# Reading mutations in a minibinder against a GFA family protein

The target was a GFA family protein with this sequence: MITGSCHCQTVRFEISEEIRGFMHCHCQTCRKIHGTVYGSSALVRKTGFKVVAGEDSITAYESSPGKKRCFCARCGSHVYAYFDAKPEDIILRMGTLDGEPGVRAQAHIWVSQKAPWYEILDSLPCFDQHPDRR

The starting minibinder had this sequence: GRREQAELLREVRAVKRRIENLYLIHKADEEARPKLPELAELKAEIEAIEELVLREGATPAVRRRFRRLKERFKRINEPYLERIAKLF

Predicted starting complex, target first:
């Protein structure tokens, strides 16, 4: 079991299932939403994700139809996202974890929108959009 | 030489970490579990390749084994990434 939180500790959560599908996303939405050169997120099944404190302080921003991005209303930390159409998958912001998840990122996606002032120096596969868009 | 060996070892170790990572991720995903035996084979092979690089250096034979292993890994890894990326 792995724990995590927003910066101010108001929102706290627990992960009780394995983390999968770990990606670095360079799309403009991820860059703007997170205020960073890319977003780093992984999938957790909803059954393995439990908000244990501060649920009332979670605000959802709908960045596109059916895509909700959830953050702490008090400190602004983004914690997770989900699609209305795929409610069984939580897109977890990996920077909110308190401990070692045991897995590492698998790819960079949306590299076509990468911040020009950032240089990718690892050897992970890079995709202009998603892997299915060769 | 020593530079060529060090460069190959770095590449081999990077691929080894990715194979290990994918193995752990496949254990968590029921649709991906049928690939676990092949991933275990790739893990054993990359470990053997690492030992050969350390012992013998960046020989043509070691480079061929590593290239073939990378192609096998790609055949498992890319379809998985295509499926998972749709969930982001």
């Amino acid at each position: 079991m792995i724990t995590g939180s927003c910066h101010c500790q108001t929102v706290r959560f627990e992960i009780s299932e394995e983390i999968r599908g770990f990606m670095h996303c360079h799309c403009q939405t991820c860059r703007k939403i997170h205020g960073t050169v890319y977003g780093s997120s992984a999938l957790v099944r909803k059954t393995g994700f439990k908000v244990v404190a501060g649920e009332d302080s979670i605000t959802a921003y709908e960045s596109s139809p059916g895509k909700k991005r959830c953050f702490c209303a008090r400190c602004g930390s983004h914690v997770y996202a989900y699609f209305d159409a795929k409610p069984e998958d939580i897109i977890l912001r990996m920077g909110t974890l308190d401990g070692e998840p045991g897995v590492r990122a698998q790819a960079h996606i949306w590299v076509s929108q990468k911040a020009p002032w950032y240089e990718i120096l690892d050897s992970l596969p890079c995709f202009d959009q998603h892997p299915d868009r060769r | 030489g020593r530079r060529e060996q060090a460069e190959l070892l770095r590449e081999v170790r990077a691929v080894k970490r990715r194979i290990e990572n994918l193995y752990l991720i496949h254990k968590a995903d029921e649709e991906a579990r049928p690939k676990l035996p092949e991933l275990a084979e790739l893990k054993a092979e990359i470990e053997a390749i690492e030992e050969l690089v350390l012992r013998e250096g960046a020989t043509p034979a070691v480079r061929r084994r590593f290239r073939r292993l990378k192609e096998r890994f790609k055949r498992i890894n890319e379809p998985y990434l295509e499926r998972i990326a749709k969930l982001f």

All structures and binding effects described here came from prediction, and none was measured.

## 1. N21Y

With the starting design as the reference, predicted affinity decreased following N21Y. In helix 1 of the binder, Asn21 had rested against the target's Val103 and Arg104 and hydrogen-bonded to the Arg104 backbone. The variant could not be placed reliably on the target, but a bulky phenol was probably a poor substitute for the small amide making that bond.

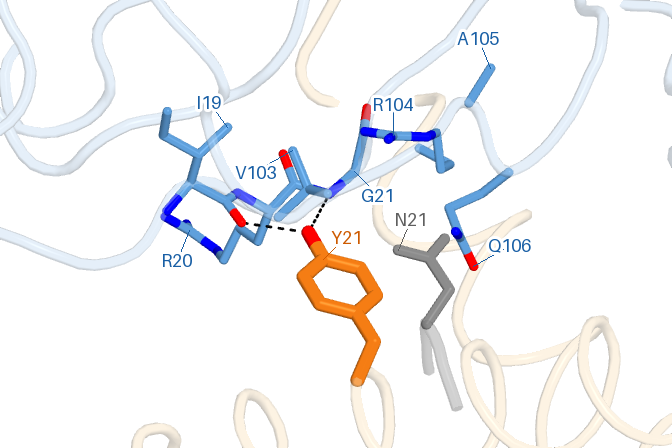
N21Y, with the old side chain in gray, the new one in orange and target residues, including Val103 and Arg104, in blue. The close-ups each come from a single predicted structure, whose polar contacts are dashed; a bond that most other predictions lack is treated as absent in the text.

## 2. F88M

When introduced into the binder, F88M greatly impaired predicted binding. Phe88, the binder's last residue, had lain across the target's strand residues Gly21, Met23, Ser41, Ala42, Leu43 and Ile91, with its backbone hydrogen-bonded to the target's Lys67. No trustworthy complex emerged with methionine, whose flexible chain presumably covered this largely nonpolar patch less well than a flat ring.

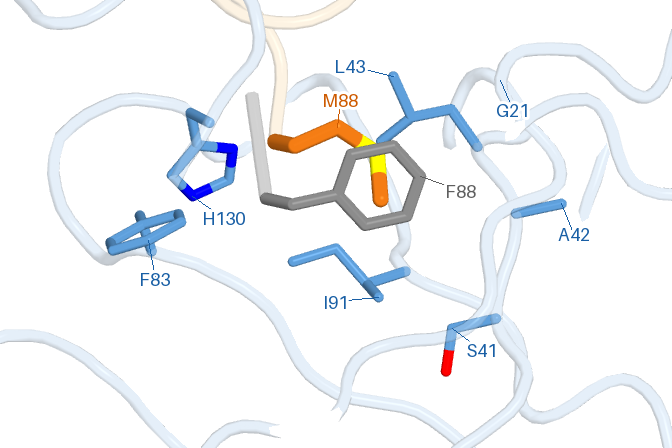
F88M beside the target's Gly21, Ser41, Ala42, Leu43 and Ile91.

## 3. F88L

Given F88L, the binder was expected to bind far worse than the reference. Again the bound arrangement was uncertain. Leucine is hydrophobic but shorter than phenylalanine and not flat. Taken with methionine, it suggested that the patch rewarded the ring's size and shape as well as its nonpolar character.

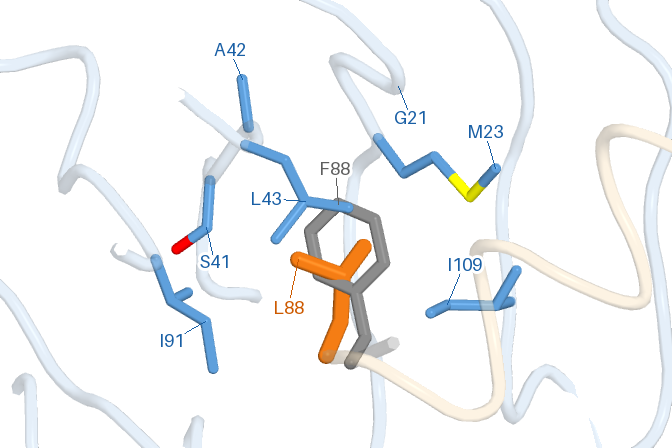
F88L beside the target's Met23, Ala42, Leu43 and Ile91.

## 4. K86S

Modelled affinity fell below the reference following K86S. The binder's Lys86, in helix 3, had made a backbone hydrogen bond to a target loop residue that was also Lys86. Serine retains the same backbone groups, and the variant yielded no dependable complex, so the contacts did not explain the loss.

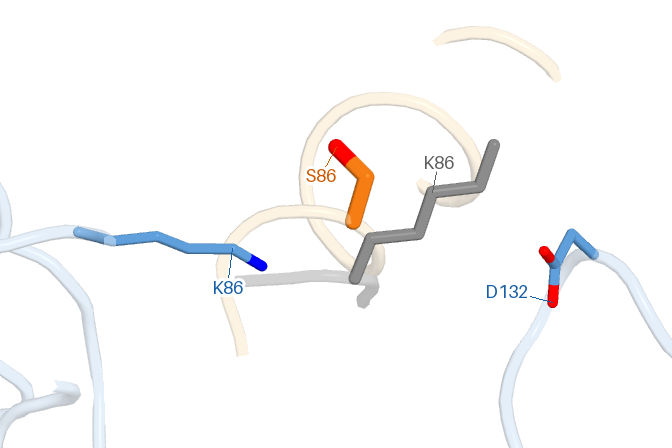
K86S near the target's Lys86 and Asp132.

## 5. D29S/L87I

Introducing D29S/L87I severely impaired predicted binding. The binder's loop residue Asp29 had touched the target's Arg20, and its Leu87, in helix 3, had leaned on the target's Leu43 and Lys86. Serine removed a negative charge beside an arginine, while isoleucine brought branching next to the helical backbone. Either could have hurt, but they were not tested apart and the new contacts were uncertain.

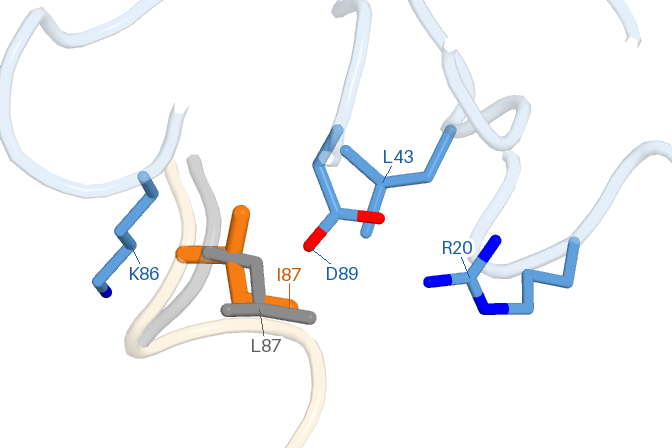
L87I near the target's Arg20, Leu43, Lys86 and Asp89.

## 6. R18W/L81F

With R18W/L81F, the binder was predicted to bind far worse. Its Arg18, in helix 1, had met the target's Leu124, and its Leu81, in helix 3, had fitted against the target's Gln106, Phe127 and Pro131. Rigid aromatic rings may have crowded either site, although without a reliable complex or single mutations neither could be blamed.

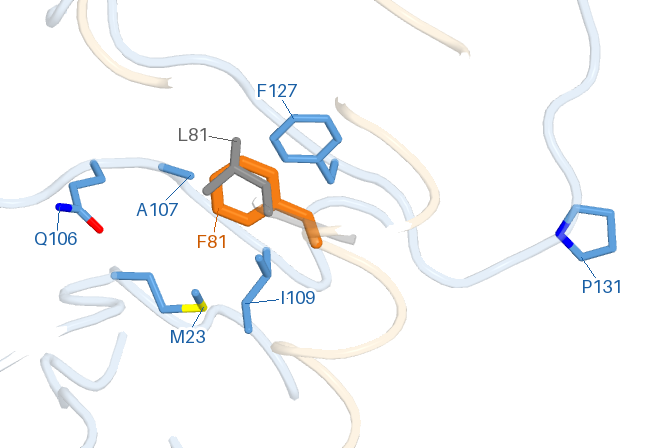
L81F among the target's Gln106, Ala107, Phe127 and Pro131.

## 7. Y80H

Computed affinity increased following Y80H. In helix 3 of the binder, Tyr80 had only grazed the target's Arg20, Gly21 and Gln106, whereas His80 hydrogen-bonded to Gln106. The shorter ring apparently put a polar atom at a better distance from that amide.

Elsewhere, the binder's Leu24 reached the target's Val103, and its Ile84 reached the target's Met23. The gain came even though the binder's Glu78 lost a salt bridge to the target's Arg134 and its Arg83 approached the target's similarly charged Arg20. This variant became the reference.

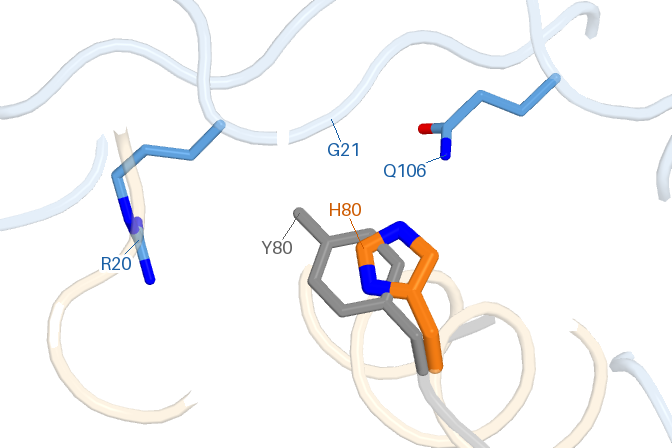
Y80H beside the target's Arg20, Gly21 and Gln106.

## 8. L22S

Added to the new reference, L22S greatly improved predicted binding. The binder's Leu22, in helix 1, had merely brushed the target's Gln106, and serine made no lasting contact. The binder's Ala28 gained contact with the target's Arg20, while its Leu81 lost the target's Ala107 and Pro131 and its Ile84 lost the target's Leu43.

These shifts did not account for so large a gain, though removing a nonpolar group from beside a polar amide may have helped. The reference now carried L22S/Y80H.

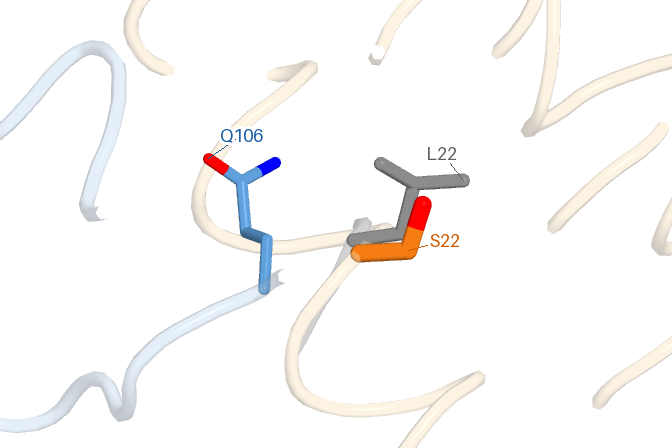
L22S shown with the target's Gln106.

## 9. A14T

Given A14T, the binder was expected to bind about as well as the reference. Its Ala14, in helix 1, had no persistent partner, and threonine only skimmed the target's Ser123. A few contacts shifted elsewhere, but the position seemed too peripheral for this small enlargement to matter. The mutation was not kept.

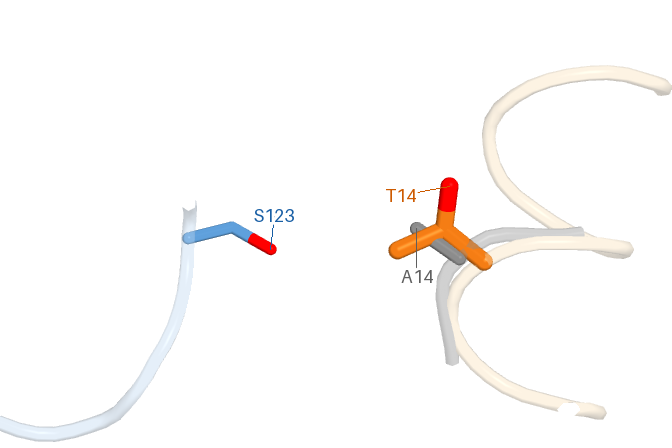
A14T near the target's Ser123.

## 10. H26F/E82I

Predicted affinity rose following H26F/E82I. Position 26, in the binder's helix 1, made no sustained target contact with either side chain. In helix 3, Glu82 had touched the target's Pro131, and Ile82 lay against both Pro131 and Asp132. The binder's Arg18, Leu81 and Ile84 also regained the target's Leu124, Ala107 and Leu43, respectively.

Isoleucine plausibly suited the proline ring and removed a negative charge near the aspartate, but an indirect contribution from H26F could not be excluded. Both mutations joined the reference.

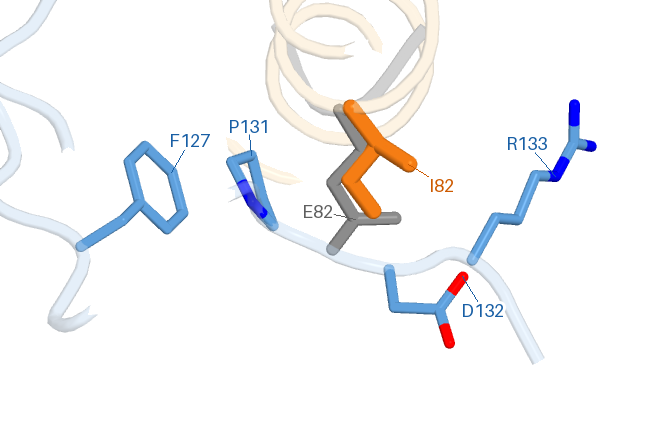
E82I beside the target's Phe127, Pro131 and Asp132.

## 11. I25L

When introduced into this reference, I25L had essentially no effect on modelled binding. The binder's Ile25, in helix 1, had sat against the target's Arg20, Val103 and Gln106. Leucine kept these partners and added the target's Ile19 and Gly21, yet the wider footprint brought no advantage. Either aliphatic shape appeared adequate, and isoleucine stayed.

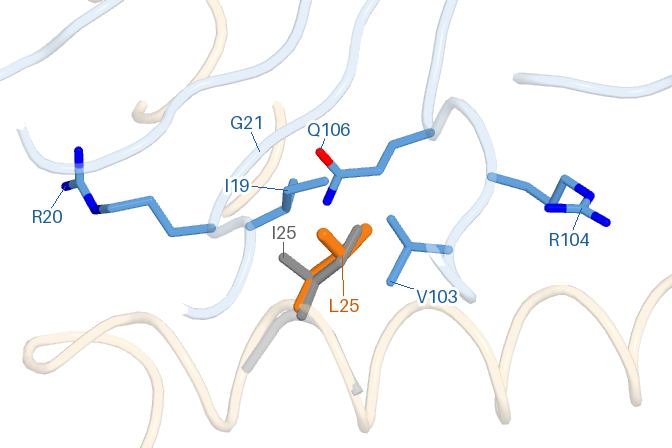
I25L among the target's Ile19, Arg20, Gly21, Val103 and Gln106.

## 12. N21Y

Given N21Y in this newer background, the binder was again predicted to bind worse. Its Tyr21 lay along the target's Gly102, Val103 and Arg104 but lacked asparagine's hydrogen bond to the Arg104 backbone. Broader contact with the loop apparently did not repay the loss of that bond.

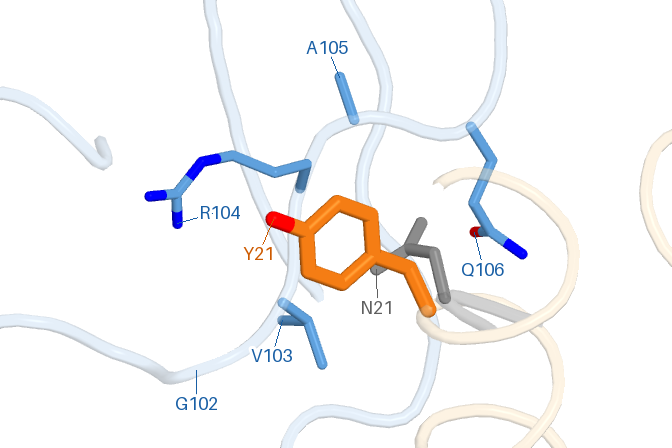
N21Y beside the target's Gly102, Val103 and Arg104.

## 13. N21Q/D29W

Computed affinity dropped far below the reference following N21Q/D29W. The binder's Gln21 preserved the hydrogen bond to the target's Arg104 backbone. Its Trp29 touched the target's Arg20 and Leu43 and hydrogen-bonded to the Arg20 backbone, but gave up the salt bridge that Asp29 made with Arg20 in the reference. Among other shifts, the binder's His80 lost its hydrogen bond to the target's Gln106.

Losing these polar pairings was a plausible cause, although the longer glutamine could also have displaced the helix.

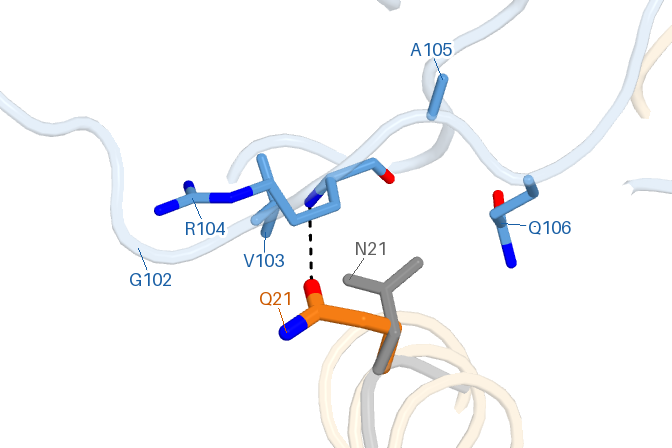
N21Q beside the target's Val103, Arg104 and Gln106.

## 14. E78I

Introducing E78I left predicted binding about the same. At this position in the binder's helix 3, both side chains made only glancing contact with the target's Phe127. The glutamate's salt bridge had already disappeared with Y80H, so there was probably little to lose. The reference was unchanged.

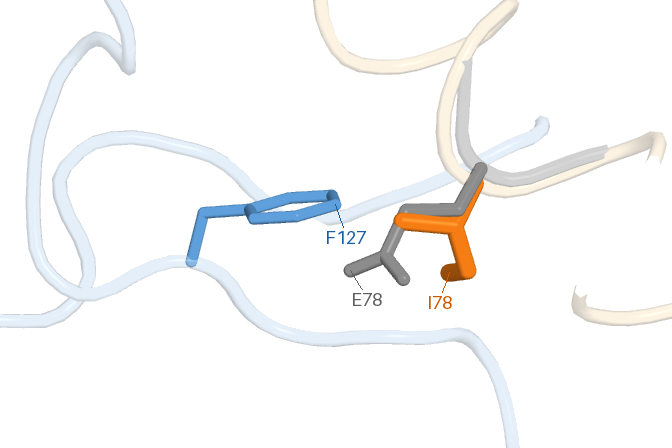
E78I near the target's Phe127.

## 15. N21L

With N21L, the binder was expected to bind far worse than the reference. Its Leu21 contacted the target's Val103, Arg104 and Gln106, but the hydrogen bond to the Arg104 backbone was gone. The binder's Arg18 and Leu81 also parted from the target's Leu124 and Ala107, respectively. Since leucine is close to asparagine in size, the result pointed to the importance of the polar amide.

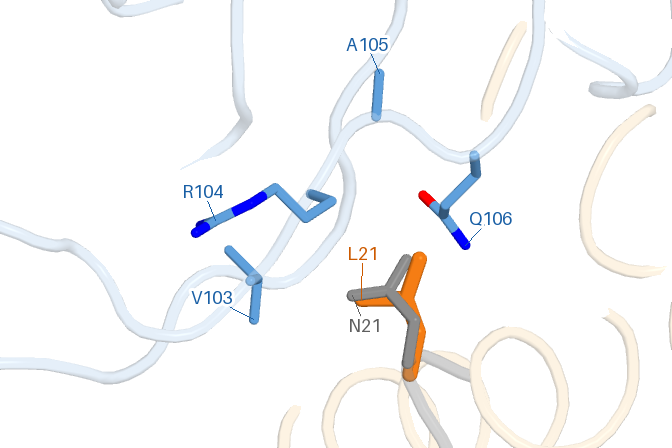
N21L beside the target's Val103, Arg104 and Gln106.

## 16. I25N/L87K

Predicted affinity decreased following I25N/L87K. The binder's Asn25 still touched the target's Val103 and Gln106, and it hydrogen-bonded to the target backbone at Gly21, Phe22 and Arg104. Meanwhile, the binder's Asn21 switched its bond from the backbone of the target's Arg104 to that of Ala105. The binder's Lys87 kept contact with the target's Leu43 and formed a salt bridge with the target's Asp89, but sat near the target's positive Arg20.

The new polar bonds may not have covered the cost of shedding water and bringing like charges together. Neither mutation was tested alone, and neither was kept.

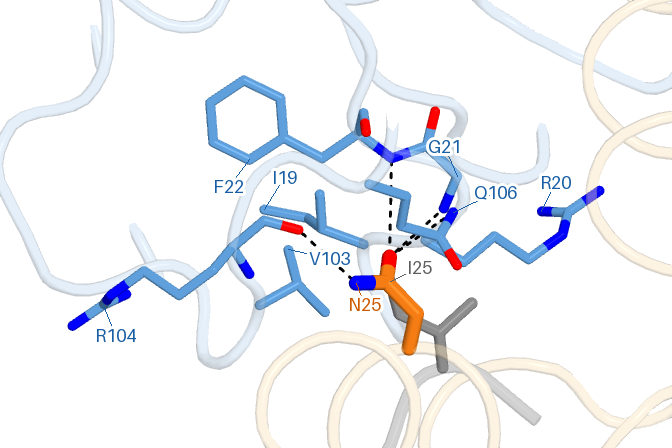
I25N among the target's Gly21, Phe22, Val103, Arg104 and Gln106.

## The best design and what the target favored

The best design was variant 10, which carried L22S/H26F/Y80H/E82I and was predicted to bind far better than the start.

Its sequence was: GRREQAELLREVRAVKRRIENSYLIFKADEEARPKLPELAELKAEIEAIEELVLREGATPAVRRRFRRLKERFKRINEPHLIRIAKLF

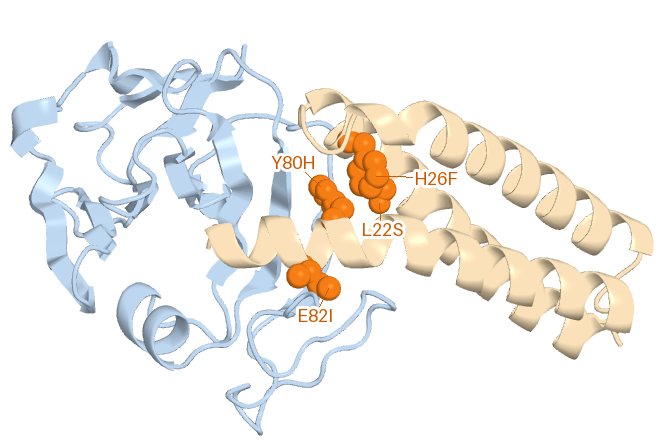
The whole final complex, with the target in pale blue, the binder in pale orange and the side chains that differ from the start as orange spheres.

The predictions favored an interface carried by the binder's helices 1 and 3 and its terminal Phe88, whose ring covered the target's strands around Met23, Leu43 and Ile91. In and just after helix 1, they favored the Asn21 amide bonded to the target's Arg104 backbone, isoleucine or leucine at 25, and serine over leucine at 22, with Asp29 retained opposite the target's Arg20.

In helix 3, they favored His80 as a partner for the target's Gln106. The best design also had aliphatic side chains at 81, 82, 84 and 87, though Ile82 was assessed only together with Phe26.

The predictions disfavored methionine or leucine at binder position 88, tyrosine or leucine at 21, and serine at 86. Paired mutations that replaced the binder's Asp29, Leu81 or Leu87 also fared poorly. Added contacts alone did not ensure better modelled binding, particularly when an existing hydrogen bond or salt bridge was given up for them.